# Nanobody mutations at a Triparma methyltransferase surface

The binder covers a surface of loops, helices and some strand, mixing aromatic and charged side chains, on the methyltransferase small domain-containing protein from Triparma.

Target, possibly a single domain: MPKLSPSSYALQLSAASTLTKTLRCNLPTLSHFNYIDYSNFYEPSDDTFLMCDALSLDMPSHSPKRILELGSGSGCNIVHAACLCSPESCFALDVNPLAVEATLKTWEANEIEGVEFTVHRSDLLGKGTEAWWPSIDCVIFNPPYVPTPDEEVGGEGIEASWAGGEDGRRVIDRALPDIWKLLKVGGVLYMIVVDDNKPLELINKHSEEYGVEGSVLVRRQARNEFLSVLKMVKTR

Starting nanobody: QLQLVESGGGLVQAGGSMRLSCAASRNSHIDSMGWHRQAPGKQRELVAKINSYMIYYADSVKGRFTISRDNTKNTVYLQMNSLKVEDTAVYYCAARRRRFQEDYWGQGTQVTVSS

Computed backbone of the complex, before any changes:
């Protein structure tokens, strides 16, 4: 499979930006949260909403049956996916136990029927997730993508493990190999990135190493930076 | 590390106005910015918050305070009008980087409203 060239990638960015200007999906109900809640877990933001638009645009084309979200936060994205596609099962993971509670509240508030749902605490794909290999049709991943140069990385515990590193890819690079084991052939990853993450490099690396086809699905300016959702498909 | 620098505090008479400013370091990954305050003997409370899609005000300040953000400078402002003695507090700037779950805090600036 040929590498994605810089010129082809630039065309994808332009096309995704143009398409995204026409997108504004309806969001799941989030009215059950107040501002105090948002001190305890990641508040839905421009990246969350861009992911919802990406899912609305693309998920109906392949109608995944088993959907997993890494870093579910408020639960907005996994609940949106469930409402769109009525899958058989949804799984949500977050390292923050308060985000696990928040995700469950969002699931319940949106009154989803006929879908099995599991949410629990995990640091990305922890031990025991091998039972899912390779049975997942779709992974949704909004990683900690912000660059945090080594001199800014401090503290211990969860904060240190979520630091993004020089290119903001520390967590992404740790998670992706396990995600490819989790996905069926033909399975899809939707992942938020920013330009600092060097998405072209990331796409080409995983194409070469894992037989993954990557593209830019949607792209939107958020203040002083661009957010993108990558669609990455496991082909082998 | 993200740093926040507040300015604009001081002494003002009741009924007066004051504008607070808070500048963030040049990190472009700031998602939201806002103001909290802590009066003597009380817990710190959220006063106002702004991000790309909403503005929040505490009920006690609605109609009197206005938060705004300079899109190009990572700077947030709090315009405080019709000040009351009960607005006396240390005002703290807060910012959250995208995908982070905790706020960064400024050192605080004292606002004193005299009767």
């Amino acid at each position: 499979m040929p590498k994605l060239s810089p010129s082809s990638y630039a065309l994808q960015l332009s096309a995704a930006s143009t398409l995204t200007k026409t997108l504004r999906c309806n969001l799941p109900t989030l009215s059950h949260f107040n501002y105090i809640d948002y001190s305890n877990f990641y508040e839905p933001s421009d990246d969350t909403f861009l992911m919802c638009d990406a899912l609305s645009l693309d998920m109906p084309s392949h109608s995944p049956k088993r959907i997993l979200e890494l870093g579910s936060g408020s639960g907005c994205n996994i609940v949106h996916a469930a409402c769109l596609c009525s899958p058989e099962s949804c799984f949500a993971l977050d390292v923050n136990p308060l985000a696990v509670e928040a995700t469950l509240k969002t699931w319940e508030a949106n009154e989803i029927e006929g879908v099995e749902f599991t949410v629990h605490r995990s640091d990305l794909l922890g031990k025991g997730t091998e039972a899912w290999w390779p049975s997942i049709d779709c992974v949704i991943f909004n990683p900690p993508y912000v660059p945090t140069p080594d001199e800014e990385v401090g503290g211990e515990g969860i904060e240190a493990s979520w630091a993004g590193g020089e290119d903001g890819r520390r967590v992404i690079d740790r998670a992706l190999p396990d995600i490819w084991k989790l996905l069926k052939v033909g399975g899809v990853l939707y992942m938020i990135v920013v330009d600092d993450n060097k998405p072209l490099e990331l796409i080409n690396k995983h194409s070469e190493e894992y037989g993954v086809e990557g593209s830019v699905l949607v792209r939107r300016q958020a203040r002083n930076e661009f957010l993108s959702v990558l669609k990455m498909v496991k082909t082998r | 590390q993200l740093q926040l620098v507040e300015s604009g505090g001081g002494l003002v008479q009741a009924g007066g106005s004051m504008r607070l400013s808070c500048a963030a370091s040049r990190n472009s990954h700031i998602d939201s910015m806002g103001w909290h305050r802590q009066a003597p003997g009380k817990q710190r409370e959220l006063v106002a918050k702004i991000n790309s899609y909403m503005i929040y005000y505490a009920d006690s300040v609605k109609g009197r305070f206005t938060i705004s953000r300079d899109n190009t400078k990572n700077t947030v402002y709090l315009q405080m009008n019709s000040l009351k003695v009960e607005d006396t507090a240390v005002y703290y700037c807060a910012a959250r980087r995208r995908r982070f779950q905790e706020d960064y805090w400024g050192q605080g600036t004292q606002v004193t409203v005299s009767s």

All structures and binding outcomes here come from computation, not measurement. Numbering is sequential along each chain and follows no antibody scheme. Each trial mutates the working design, the best binder so far.

## Tyr56 to Val

Problem: The binder's Tyr56, in CDR2, rests against target Tyr35. Does mutating it to Val help or hurt predicted binding?

Solution: Neither. Val makes no lasting target contact, which suggests that this ring packing is dispensable. Tyr56 stays.

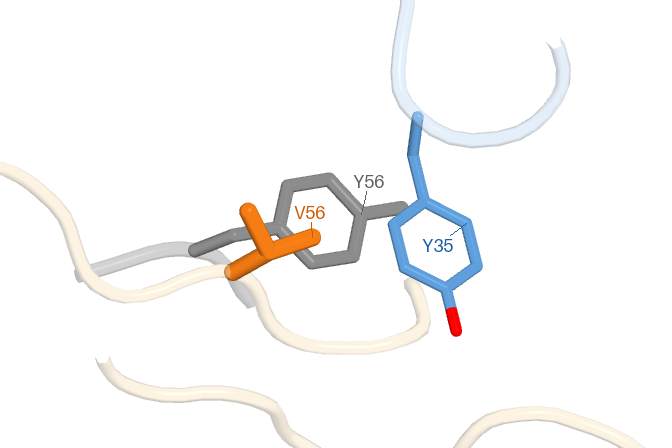
Tyr56 to Val beside target Tyr35, with the old side chain gray, the new one orange and target residues blue. The close-ups each come from a single predicted structure, whose polar contacts are dashed; the text counts only contacts that most of the models share.

## Tyr56 to Leu

Problem: Would replacing Tyr56, the neighbour of target Tyr35, with Leu change predicted binding?

Solution: No, hardly at all. Leu reaches Tyr35, while the binder's Asp31 loses its salt bridge to target Arg223. The working design is unchanged.

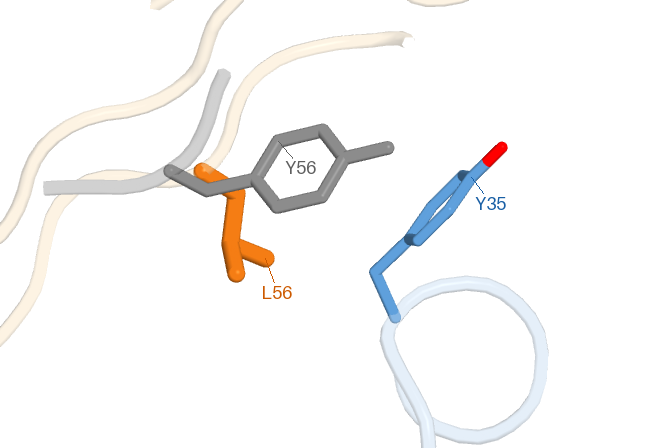
Tyr56 to Leu beside target Tyr35.

## Arg96 to Lys

Problem: Arg96, in CDR3, hydrogen-bonds to the backbone of target Tyr38. Does a Lys variant lose or gain affinity?

Solution: It loses predicted affinity and cannot be placed reliably on the target. Lys keeps the charge, so arginine's reach or bonding geometry probably matters. Arg96 stays.

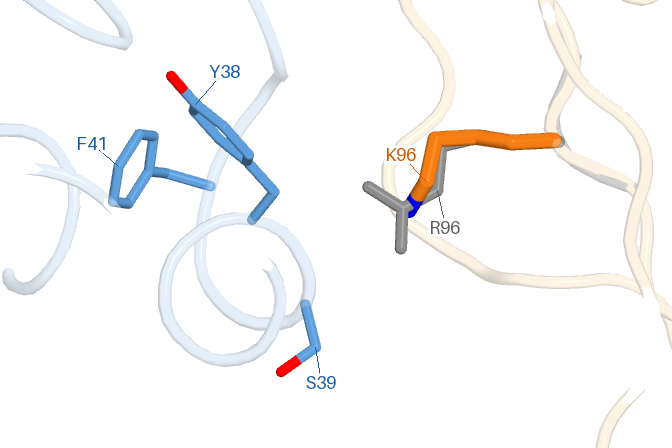
Arg96 to Lys, laid onto the earlier design's pose, with target Tyr38, Ser39 and Phe41.

## Gln101 to Leu

Problem: Gln101, in CDR3, lies against target Asn96 and hydrogen-bonds to it. Is a Leu variant better, worse or the same?

Solution: Better, by prediction, and Leu101 joins the working design. It packs against target Phe41, where burying a nonpolar side chain may outweigh the lost bond. Meanwhile, target Arg223 loses its salt bridge and backbone hydrogen bond with binder Asp31 and bonds to binder Asn74.

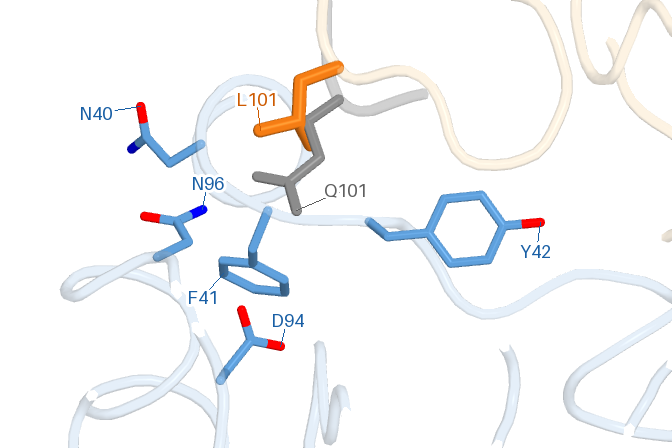
Gln101 to Leu with target Asn40, Phe41 and Asn96.

## His29 to Tyr

Problem: His29, in CDR1, touches target Val146, Pro147 and Glu225 and hydrogen-bonds to Asp196 and Glu225. In what direction, if any, would Tyr move predicted binding?

Solution: Upward, and Tyr29 is carried forward. It keeps the packing and the Asp196 bond, gives up the Glu225 bond and reaches target Val194. The larger ring probably fills this partly nonpolar site better.

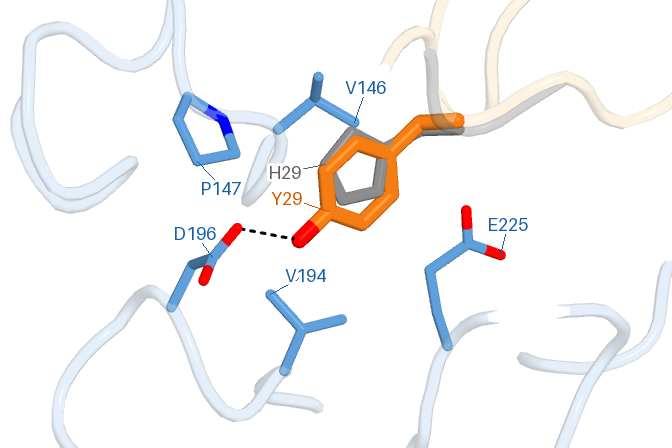
His29 to Tyr with target Val146, Pro147, Val194, Asp196 and Glu225.

## Asp31 to Gly

Problem: Asp31, in CDR1, hydrogen-bonds to target Ser45 but sits near the similarly charged Asp46. Does Gly help or hurt?

Solution: Neither, as modelled. Gly only grazes target Ser45 and Arg223. Binder Ser32 and Arg98 gain hydrogen bonds to target Glu43 and Tyr145 respectively, while binder Asn71 loses its bond to Arg223. These changes may cancel out, and Asp31 stays.

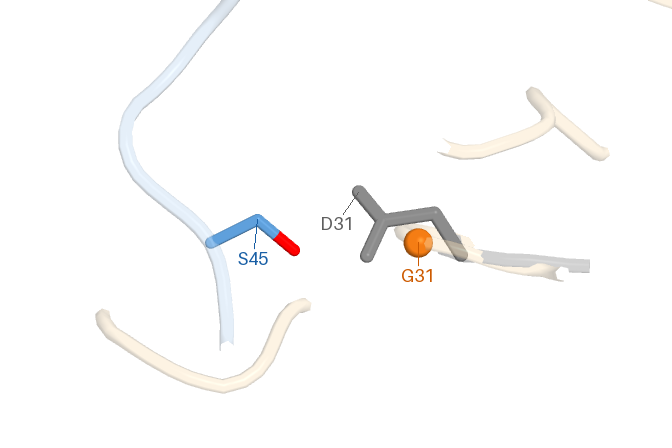
Asp31 to Gly beside target Ser45.

## Tyr53 to Met

Problem: Tyr53, in CDR2, packs against target Asp46 and Phe49 and hydrogen-bonds to Asp46. Would a Met variant bind any differently?

Solution: Yes, it is predicted to bind more weakly. Met retains only the Phe49 contact, suggesting that the ring, its hydroxyl or both contribute. Tyr53 stays.

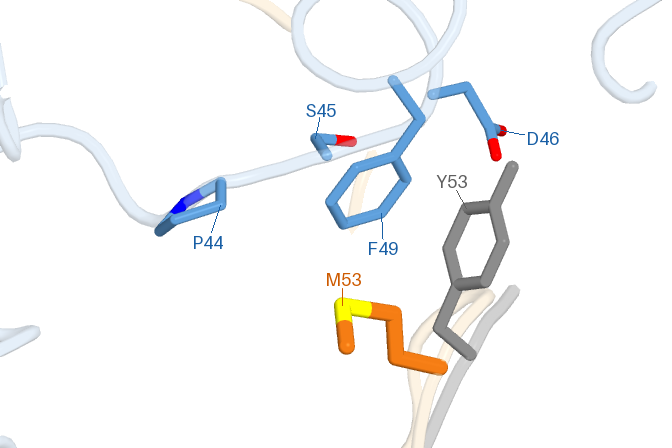
Tyr53 to Met with target Asp46 and Phe49.

## Leu101 to Met

Problem: Leu101 sits against target Asn40 and Phe41. Does a Met variant lose or gain affinity?

Solution: Neither gain nor loss is predicted. Met keeps these contacts and adds target Tyr42, while binder Glu102 comes near the like charge of target Glu159. Either nonpolar side chain seems adequate, and Leu101 stays.

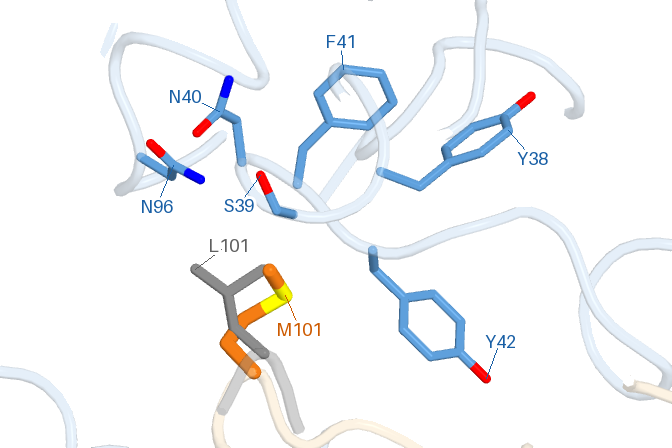
Leu101 to Met with target Asn40, Phe41 and Tyr42.

## Leu101 to Asp

Problem: With Asp replacing the Leu101 that meets target Asn40 and Phe41, is predicted binding better, worse or the same?

Solution: Far worse, and no dependable pose emerges. Burying a short, charged side chain against Phe41 would probably cost both hydration and packing. Leu101 stays.

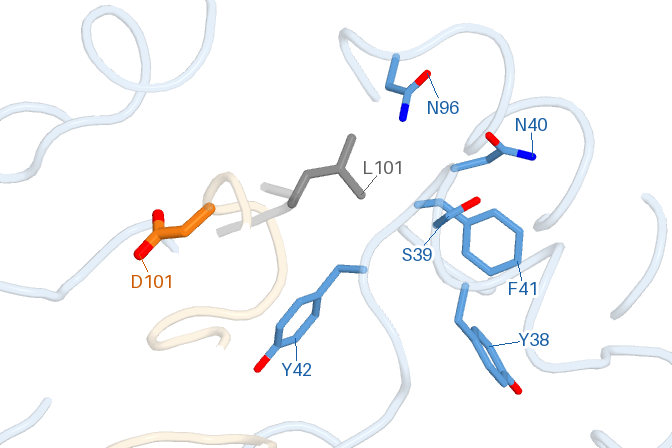
Leu101 to Asp, laid onto the earlier design's pose, with target Asn40 and Phe41.

## Tyr56 to Arg

Problem: Tyr56 leans on target Tyr35. Which way, if any, would Arg move predicted binding?

Solution: It stays put. Arg also packs against Tyr35, and its charge brings no apparent benefit. Tyr56 remains.

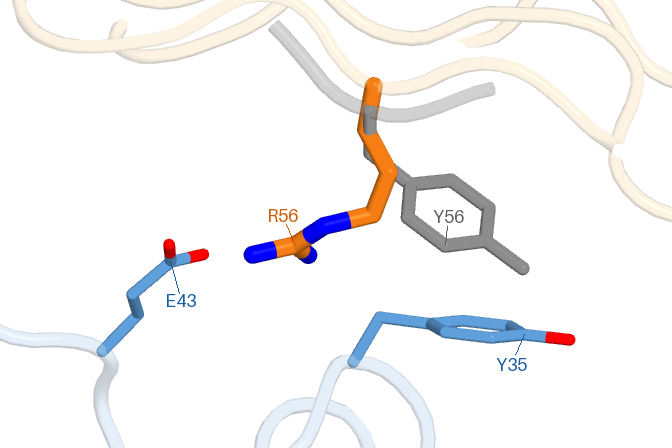
Tyr56 to Arg with target Tyr35 and Glu43.

## Arg96 to Leu

Problem: Arg96 donates a hydrogen bond to the backbone of target Tyr38. Does Leu help or hurt?

Solution: It hurts predicted binding greatly, leaving the binder's placement uncertain. A Leu side chain cannot make that bond. Together with the Lys result, this points to a need for arginine's guanidinium group, and Arg96 stays.

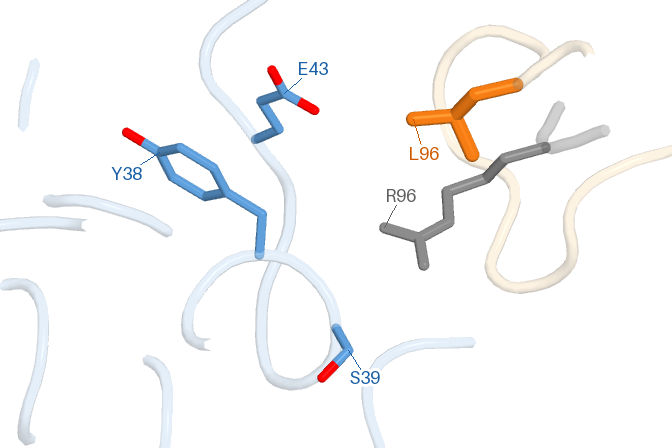
Arg96 to Leu with target Tyr38, Ser39 and Glu43.

## Asn51 to Asp

Problem: Asn51, in CDR2, hydrogen-bonds to target Glu43. Would an Asp variant bind any differently?

Solution: Yes, far more weakly in the prediction. A negative charge replaces the donor beside Glu43, making repulsion the likely cause. Binder Asp31 and Asn71 also rearrange their contacts around target Arg223 and Asn224. The mutation is not kept.

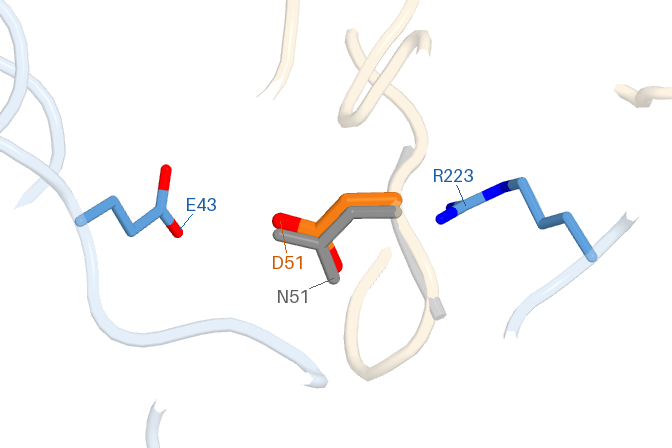
Asn51 to Asp with target Glu43 and Arg223.

## Glu102 to Pro

Problem: Glu102, in CDR3, only brushes target Ile158. Does a Pro variant lose or gain affinity?

Solution: It loses a great deal of predicted affinity. Pro finds no stable contact and the binder shifts, pulling its Tyr29 off target Val146, Pro147 and Val194 and bringing its Asp31 near target Glu43. Proline's constrained backbone may distort CDR3. Glu102 stays.

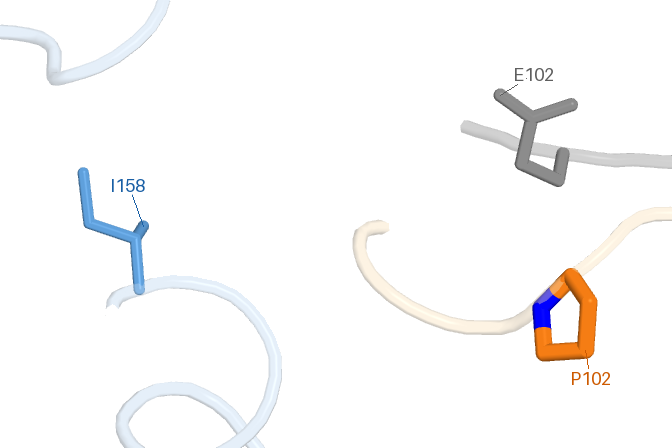
Glu102 to Pro with target Ile158.

## Tyr56 to Phe

Problem: Phe removes the hydroxyl from Tyr56, which contacts target Tyr35. Is this variant better, worse or the same?

Solution: The same, as computed. The ring still meets Tyr35, so the hydroxyl appears to add little. Tyr56 remains.

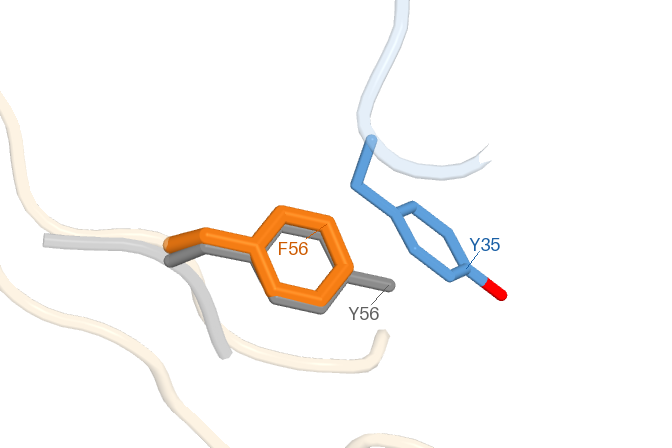
Tyr56 to Phe beside target Tyr35.

## Asn51 to Ser

Problem: Asn51 hydrogen-bonds to target Glu43. In what direction, if any, would Ser move predicted binding?

Solution: Upward, and Ser51 enters the working design. It keeps the Glu43 bond, while binder Ser52 gains a bond to target Ser45, and binder Tyr53 and Met54 settle against target Tyr38. The smaller donor may let CDR2 sit closer.

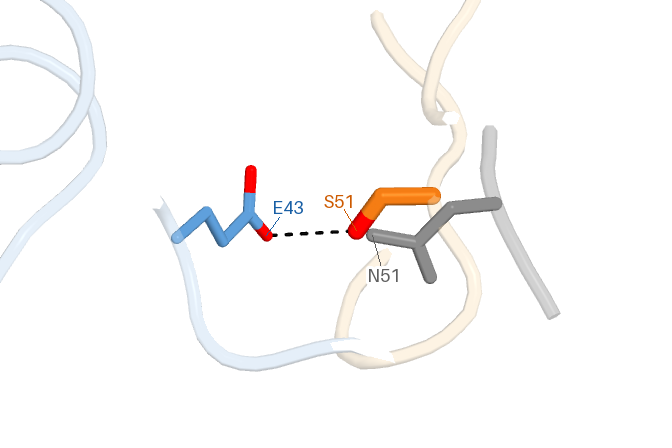
Asn51 to Ser beside target Glu43.

## Glu102 to His

Problem: Glu102 now lies against target Glu159, another negative charge. Does His help or hurt predicted binding?

Solution: Neither. His makes no persistent target contact, while binder Tyr53 and Met54 gain packing against target Glu43 and Tyr35 respectively. The contacts do not explain why removing the like charge brings no gain. Glu102 stays.

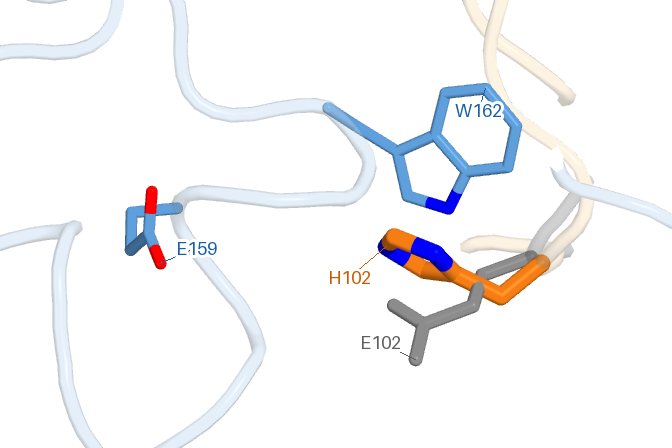
Glu102 to His with target Glu159 and Trp162.

## The design with Tyr29, Ser51 and Leu101

The best design combines His29 to Tyr, Asn51 to Ser and Gln101 to Leu. Its predicted binding is far better than the starting nanobody's, with moderate confidence in the modelled interface.

Final nanobody: QLQLVESGGGLVQAGGSMRLSCAASRNSYIDSMGWHRQAPGKQRELVAKISSYMIYYADSVKGRFTISRDNTKNTVYLQMNSLKVEDTAVYYCAARRRRFLEDYWGQGTQVTVSS

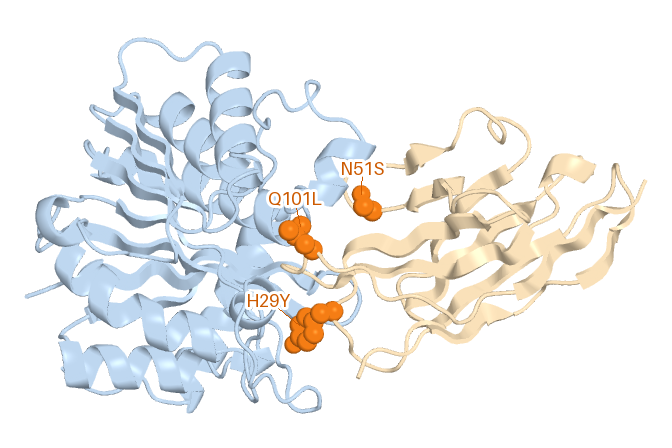
The final complex, with the target pale blue, the binder pale orange and side chains that differ from the start as orange spheres.

## What this target wants from a binder

The predictions favor Tyr at binder position 29, spanning target Val146, Pro147 and Val194 and bonding to Asp196. In CDR2, they favor a small neutral donor at 51, facing target Glu43, and Tyr over Met at 53, against target Phe49. In CDR3, they favor Arg at 96 for the backbone of target Tyr38, and nonpolar Leu or Met at 101, against target Phe41.

In the model, binder Lys49 also forms a salt bridge with target Glu43, binder Arg98 pairs with target Asp46 and Glu225, and binder Arg99 lies along the target loop from Asn142 to Tyr145, though no trial tests these positions.

Binder position 56 tolerates every replacement tried, 31 accepts Gly and 102 accepts His. The predictions argue against Asp at 51 or 101, Lys or Leu at 96, and Pro at 102, where even a residue with little target contact may help keep the loop in shape.